# Design review: a nanobody against a bacterial flavodoxin-like domain-containing protein

Target sequence: MSKALIVFATRSGQTERIAELIAEGLRMTGMEVDIKNASTIKDPAELNGYDAYLFGSATYHGEMMPSMKQLLFLAEKADLEGKCGGSFGSYGWSGEAPPRIFDTMKNIYKMKMGGDCLRLKTVSLEGGTQMAQGYGKEIGKLAA

Starting nanobody, numbered sequentially along the chain: EVQLVESGGGLVQAGGSLRLSCVASGIIISNNILAWYRQPPGNERDWVATIGTRRITYADSVKGRFTVSRDNAKNTLYLQMNSLEPEDTATYYCWDLRREIWGQGTLVTVSS

The predicted pose of the binder on its target:
């Protein structure tokens, strides 16, 4: 059975909510999904052993959350090359974190990226639930 | 406190070579993940190469022509650029992944 790891860093809880909806989408494709807060991951080895990875961060003052910056540093030391990747996050103003995470996963880790990154102002507006679940399905199909 | 300072840019003819330097202060480069990016005139910043803790990776457009190295004693990252083409004209930036800190850049102009 294929496995996915979602790691999130959140300010208000909205990015965590997006992670949960993405997980539902991944599970609809038959994947087993683990969801972890970035702050709880201390060793690169904790990132190994999955077929798909989604890293998500809220954007604060144009930057990703510090715990996601630290996660990206650890993830360079993990076995991510060639694995499926995606990035996501909530935003209030501009939402710079998801594209920066996407670039890192694609170019630095050499991951196989699904479409684009996912940015949502809020999951409760304008089909946010469907967009997040759909993103999960997209990545799940890529990993199949 | 953390600074990255690029140097070594200039005007060079197509087919020529140039070596860029990025001197770091406030971090130890052997313990960090650094990259070269470039911004062609009027365009967005593009990834060029990364030197990580385990491997060095390159953009397809520069593979075989550009080499990244570091000198730990001088706390300096290098970009050796060979077989330069006019399309390599850009401001070249050094970048630290963990802190998302950029240098000020050094301009490389490749003439026909």
């Amino acid at each position: 059975m294929s496995k996915a790891l979602i790691v999130f860093a959140t300010r208000s809880g909205q990015t965590e909510r997006i992670a949960e909806l993405i997980a539902e989408g991944l599970r609809m494709t038959g994947m087993e999904v683990d969801i972890k807060n970035a702050s709880t991951i201390k060793d690169p080895a904790e990132l190994n052993g999955y077929d798909a990875y989604l890293f998500g961060s809220a954007t604060y003052h144009g930057e990703m959350m510090p715990s996601m910056k630290q996660l990206l540093f650890l993830a360079e030391k993990a076995d991510l090359e060639g694995k499926c990747g995606g990035s996501f996050g909530s935003y209030g103003w501009s939402g710079e974190a998801p594209p920066r995470i996407f670039d890192t996963m694609k170019n630095i880790y050499k991951m196989k990226m699904g479409g684009d990154c996912l940015r949502l102002k809020t999951v409760s507006l304008e089909g946010g639930t469907q967009m997040a679940q759909g993103y999960g399905k997209e990545i799940g199909k890529l990993a199949a | 406190e953390v600074q990255l300072v690029e140097s070594g840019g200039g005007l060079v003819q197509a087919g020529g070579s140039l070596r860029l330097s990025c001197v770091a202060s406030g971090i130890i480069i052997s313990n960090n993940i650094l990259a070269w990016y470039r911004q062609p005139p009027g365009n967005e910043r593009d990834w060029v190469a990364t030197i990580g803790t385990r491997r060095i990776t390159y953009a397809d457009s520069v593979k075989g022509r550009f080499t990244v190295s570091r000198d730990n004693a001088k706390n300096t990252l290098y970009l050796q650029m060979n077989s330069l083409e006019p399309e390599d004209t850009a401001t070249y930036y050094c970048w630290d992944l963990r802190r998302e800190i950029w240098g000020q850049g050094t301009l490389v102009t490749v003439s026909s």

All structures and binding effects described here were predicted by computation, and none was measured.

## 1. R54A

R54A, in CDR2, was predicted to stabilize the complex and became the current lead. Arg54 had rested against target Lys77, hydrogen-bonded to the Ala78 backbone and formed a salt bridge with Asp79. Alanine instead lay against target Glu76 and made a backbone hydrogen bond to it, as binder Arg55 now did too. Binder Arg98 also gained a backbone bond to target Lys69.

A closer fit around Glu76 may have outweighed the losses, which included binder Tyr37's hydrogen bond to target Asp103 and the packing of binder Thr53 and Trp95 against target Lys77 and Ile108, respectively.

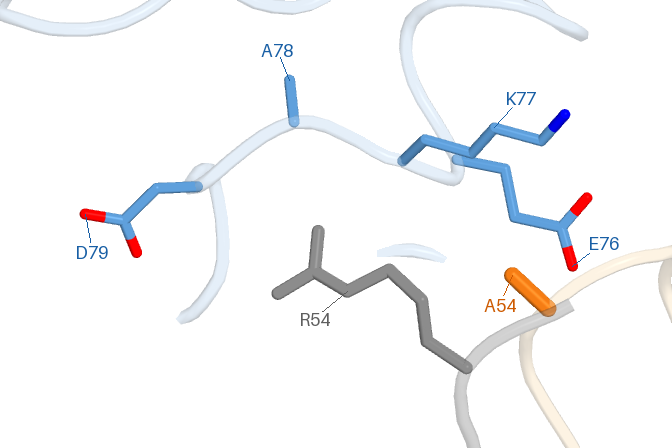
R54A, with the old side chain gray, the new one orange, and target Glu76, Lys77, Ala78 and Asp79 blue. The close-ups each come from a single predicted structure, whose polar contacts are dashed; the discussion ignores those that don't recur across predictions.

## 2. A54S

A54S destabilized the predicted complex, so alanine stayed. Serine kept the backbone hydrogen bond to target Glu76 but lost the packing, suggesting that a small nonpolar side chain suited this spot better than a small polar one.

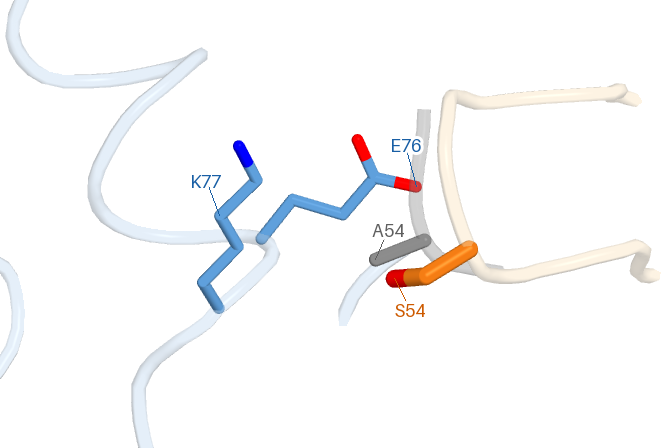
A54S beside target Glu76 and Lys77.

## 3. I33H

The CDR1 replacement I33H was predicted to destabilize the complex greatly. Ile33 had nestled against target Phe73 and Glu76, whereas the histidine variant could not be placed reliably. A flat, polar ring was probably a poor substitute for branched hydrocarbon here.

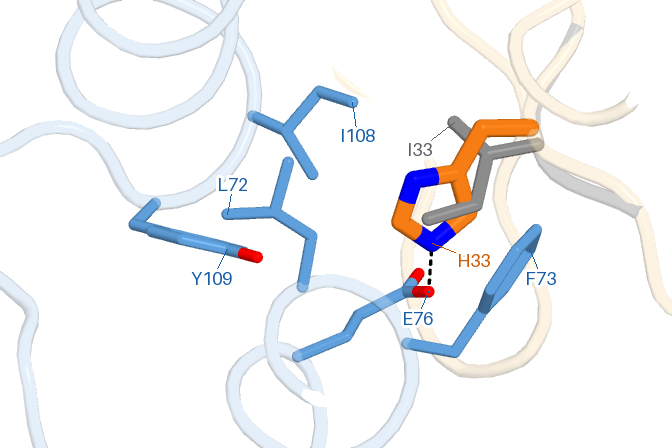
I33H among target Leu72, Phe73, Glu76, Ile108 and Tyr109.

## 4. L97F

L97F, in CDR3, left predicted stability about the same and was not kept. Phenylalanine preserved leucine's contacts with target Leu72 and Phe73 and also reached Lys69. Losses elsewhere may have offset that gain: binder Ala54 no longer packed against target Glu76, and binder Glu100 lost its packing with target Glu63 and its bond to the Met64 backbone.

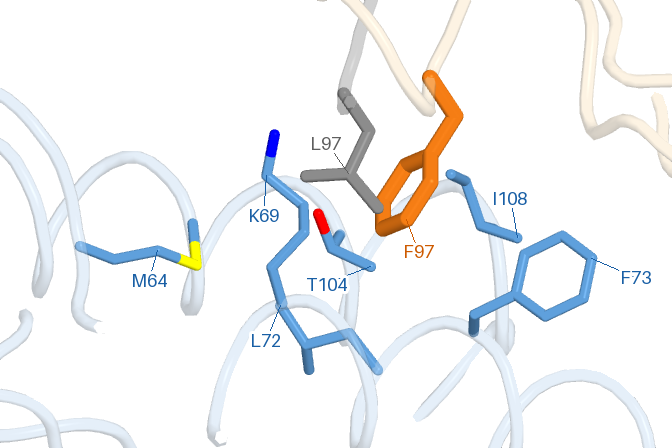
L97F with target Lys69, Leu72, Phe73 and their neighbors.

## 5. E100R

A large destabilization was predicted for E100R in CDR3. Binder Glu100 had formed salt bridges with target Lys69 and Arg100 and a hydrogen bond to the Met64 backbone, despite lying near the negative Glu63. The variant had no dependable binding arrangement, plausibly because reversing the charge turned those salt bridges into repulsion.

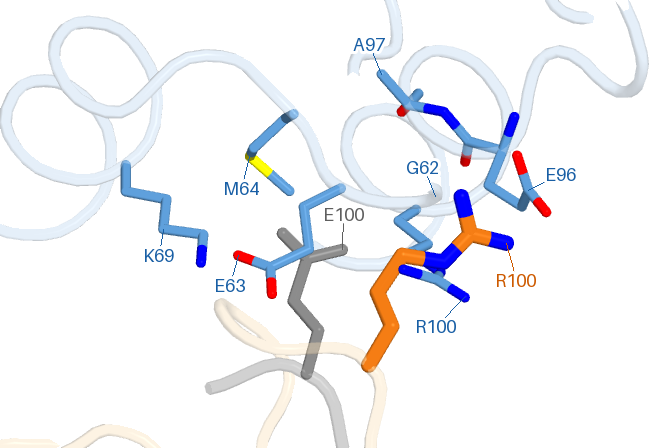
E100R laid onto the current lead's pose, near target Glu63, Met64, Lys69 and Arg100.

## 6. N32S

N32S, in CDR1, was predicted to destabilize the complex. Both side chains only grazed target Phe73, but CDR3 contacts changed. Binder Leu97 lost its packing with target Phe73, and target Lys69 lost both the backbone bond from binder Arg98 and the salt bridge from binder Glu100. A new hydrogen bond from Arg98 to target Gln70 apparently did not compensate.

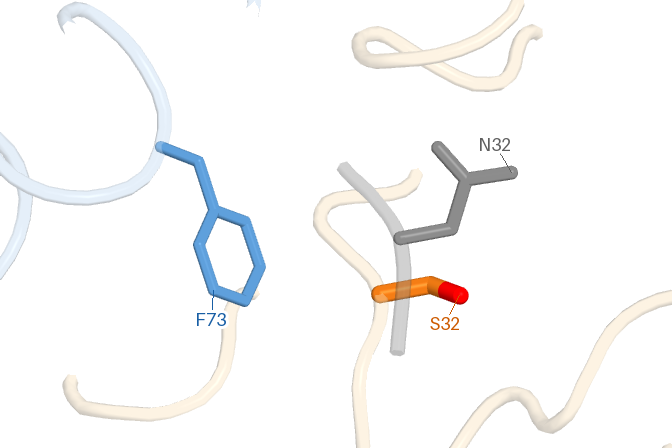
N32S beside target Phe73.

## 7. N32W

N32W sharply destabilized the modelled complex. Asparagine had made only glancing contact with target Phe73, and with tryptophan no convincing placement emerged. Since both smaller and larger replacements fared worse, Asn32 may have helped to shape the binding loops.

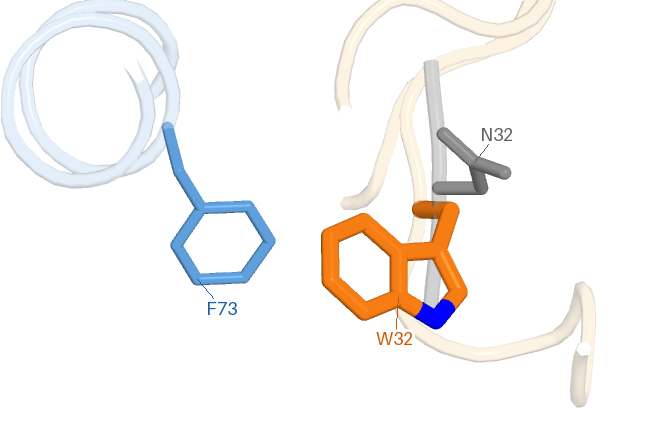
N32W next to target Phe73.

## 8. R99K

The CDR3 replacement R99K was predicted to stabilize the complex, and it joined R54A in the current lead. Lysine kept the positive charge and, like arginine, only brushed target Glu63 and Lys69. The contacts did not explain the gain.

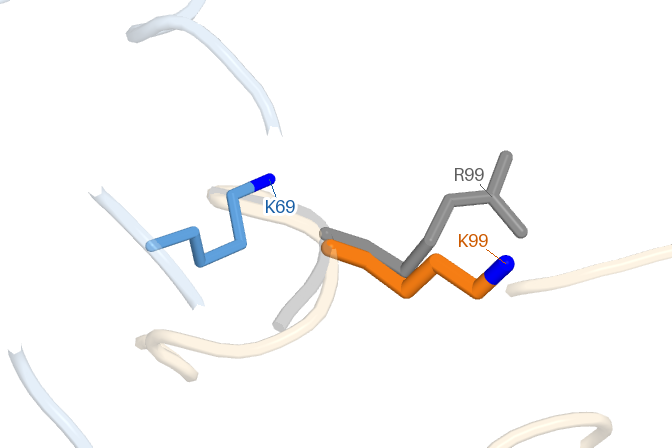
R99K near target Lys69.

## 9. N31K

With N31K in CDR1, the complex was predicted to be far less stable. Old and new side chains alike lay at the fringe of target Phe73, and no change in contacts accounted for so large an effect.

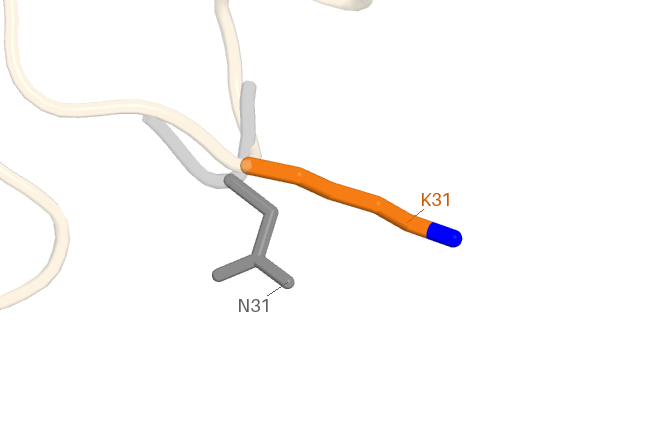
N31K, with no target residue close enough to draw.

## 10. I28T

I28T made little difference to predicted stability and was not carried forward. Neither side chain at this CDR1 position held a lasting contact with the target, consistent with the neutral result.

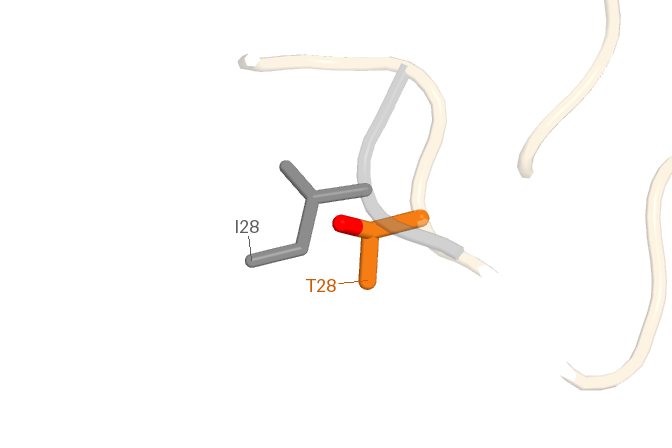
I28T, with no target residue within drawing range.

## 11. T53S

Predicted stability was essentially unchanged by T53S in CDR2, and threonine stayed. Both residues hydrogen-bonded to target Glu76 through backbone and side chain, suggesting that threonine's methyl group was dispensable. Binder Trp95 gained contact with target Arg100, without evident benefit.

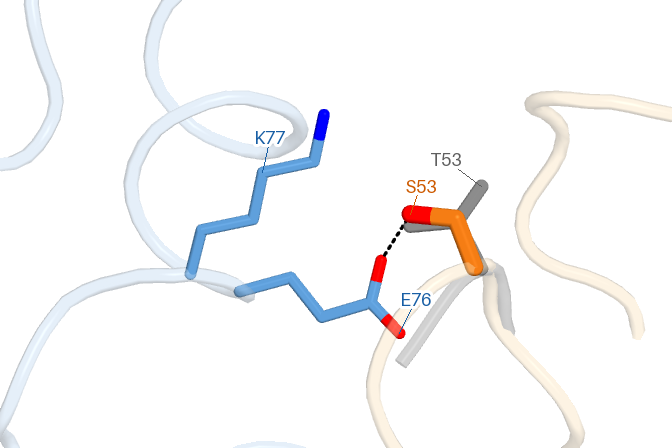
T53S beside target Glu76 and Lys77.

## 12. G52Y

G52Y was predicted to destabilize the complex severely. Gly52, in CDR2, had scarcely reached target Glu76, and the tyrosine variant found no well-defined position on the target. The ring may have crowded the site or disturbed a loop shape that depended on glycine.

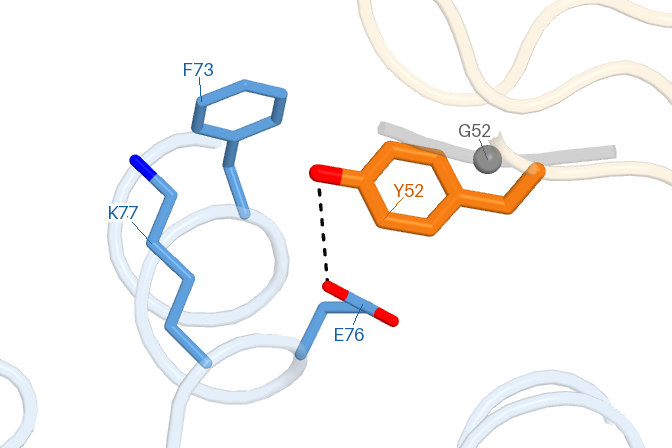
G52Y near target Phe73, Glu76 and Lys77.

## 13. L97A

L97A brought a large predicted destabilization. Leucine had pressed against target Leu72 and Phe73, and with alanine the binding mode became uncertain. A lone methyl group was probably too short to cover this hydrophobic patch, which leucine and phenylalanine both reached.

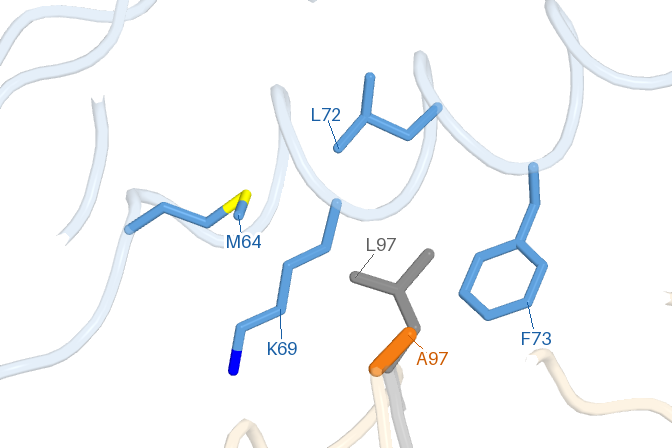
L97A facing target Met64, Lys69, Leu72 and Phe73.

## 14. T53Y

T53Y strongly destabilized the computed complex. Tyrosine spread across target Phe73, Glu76 and Lys77 and kept the backbone bond to Glu76, but gave up the side-chain hydrogen bond. Binder Ala54 and Arg55 also lost their packing against target Glu76 and Ile108, respectively. Alongside the neutral serine result, this suggested that a hydroxyl close to the backbone mattered more than added surface.

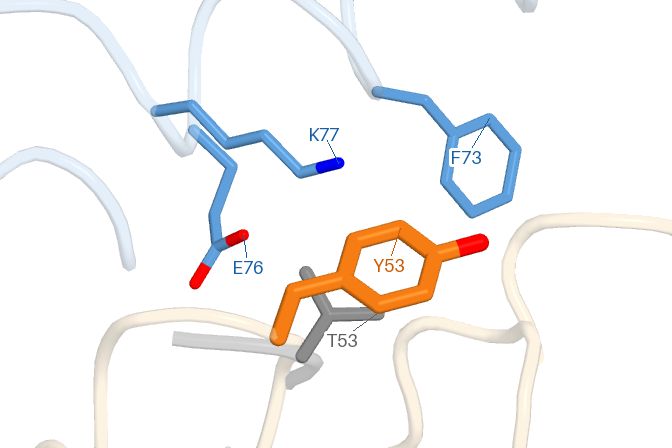
T53Y against target Phe73, Glu76 and Lys77.

## 15. T50L

The CDR2 replacement T50L was predicted to destabilize the complex by a wide margin. Thr50 had sat against target Ile108, while the leucine variant yielded no trustworthy pose. Although leucine is a good chemical match for isoleucine, it may have been too long for the space.

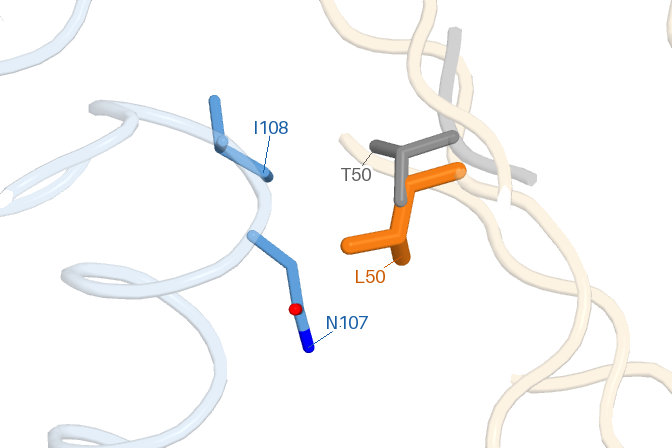
T50L near target Asn107 and Ile108.

## 16. L34V

L34V, in CDR1, stabilized the predicted complex and entered the current lead alongside R54A and R99K. Neither residue engaged the target consistently, so the contacts offered no explanation. An effect on the nanobody's internal packing was one possibility.

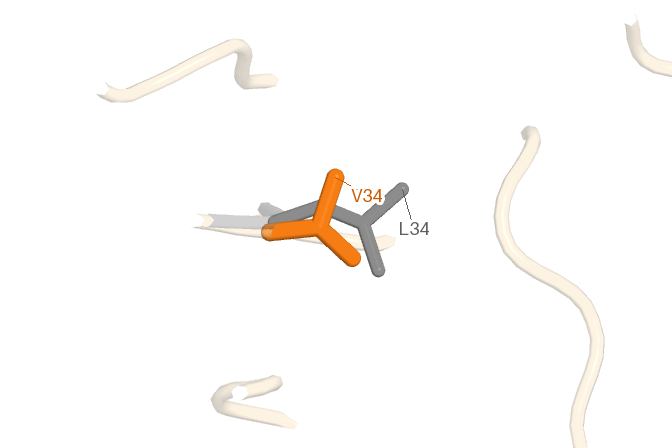
L34V, with no target residue near enough to show.

## 17. L97I

For L97I, the prediction was a large destabilization. In the current lead, Leu97 contacted target Met64, Leu72 and Phe73, yet its isomer could not be positioned with confidence. Isoleucine branches nearer the backbone than leucine or phenylalanine, so shape probably mattered as well as hydrophobicity.

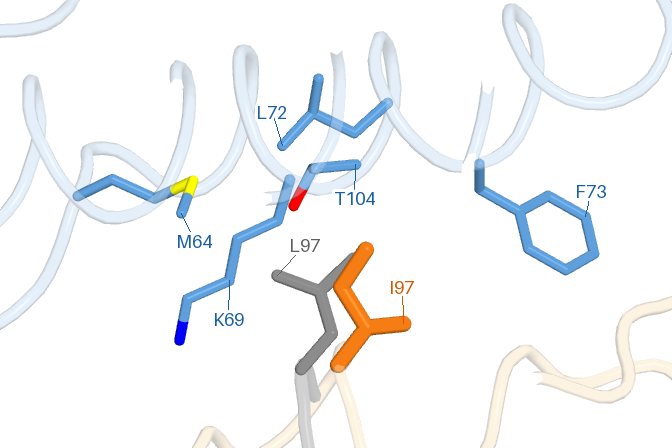
L97I among target Met64, Lys69, Leu72, Phe73 and Thr104.

## The final design and what the target favored

The best design was L34V+R54A+R99K. It was predicted to form a far more stable complex than the starting nanobody, with moderate confidence in the modelled interface.

Final sequence: EVQLVESGGGLVQAGGSLRLSCVASGIIISNNIVAWYRQPPGNERDWVATIGTARITYADSVKGRFTVSRDNAKNTLYLQMNSLEPEDTATYYCWDLRKEIWGQGTLVTVSS

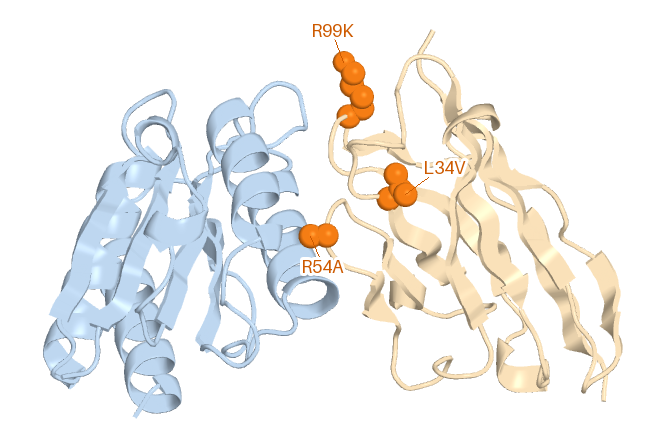
The whole final complex, with the target pale blue, the binder pale orange and the side chains of L34V+R54A+R99K as orange spheres.

The predictions favored a compact CDR2 around target Glu76, with glycine at binder position 52, threonine or serine at 53 and alanine at 54. Binder Arg55 added hydrogen bonds to Glu76 and a salt bridge with target Glu81. Nearby, binder Trp47, Thr50, Thr57 and Tyr58 engaged the stretch containing target Asn107, Ile108 and Lys110.

The target's hydrophobic surface at Met64, Leu72, Phe73 and Ile108 favored nonpolar partners: binder Ile33 and Leu97, with phenylalanine tolerated at 97. Target Lys69 and Arg100 favored the negative charge of binder Glu100. Binder Val34 and Lys99 were preferred for reasons the contacts did not reveal.

In the binder, the predictions argued against added bulk at 50, 52 and 53, histidine at 33, alanine or isoleucine at 97, and a positive charge at 100. They also favored keeping Asn31 and Asn32, where every replacement tried was costly despite minimal contact with the target.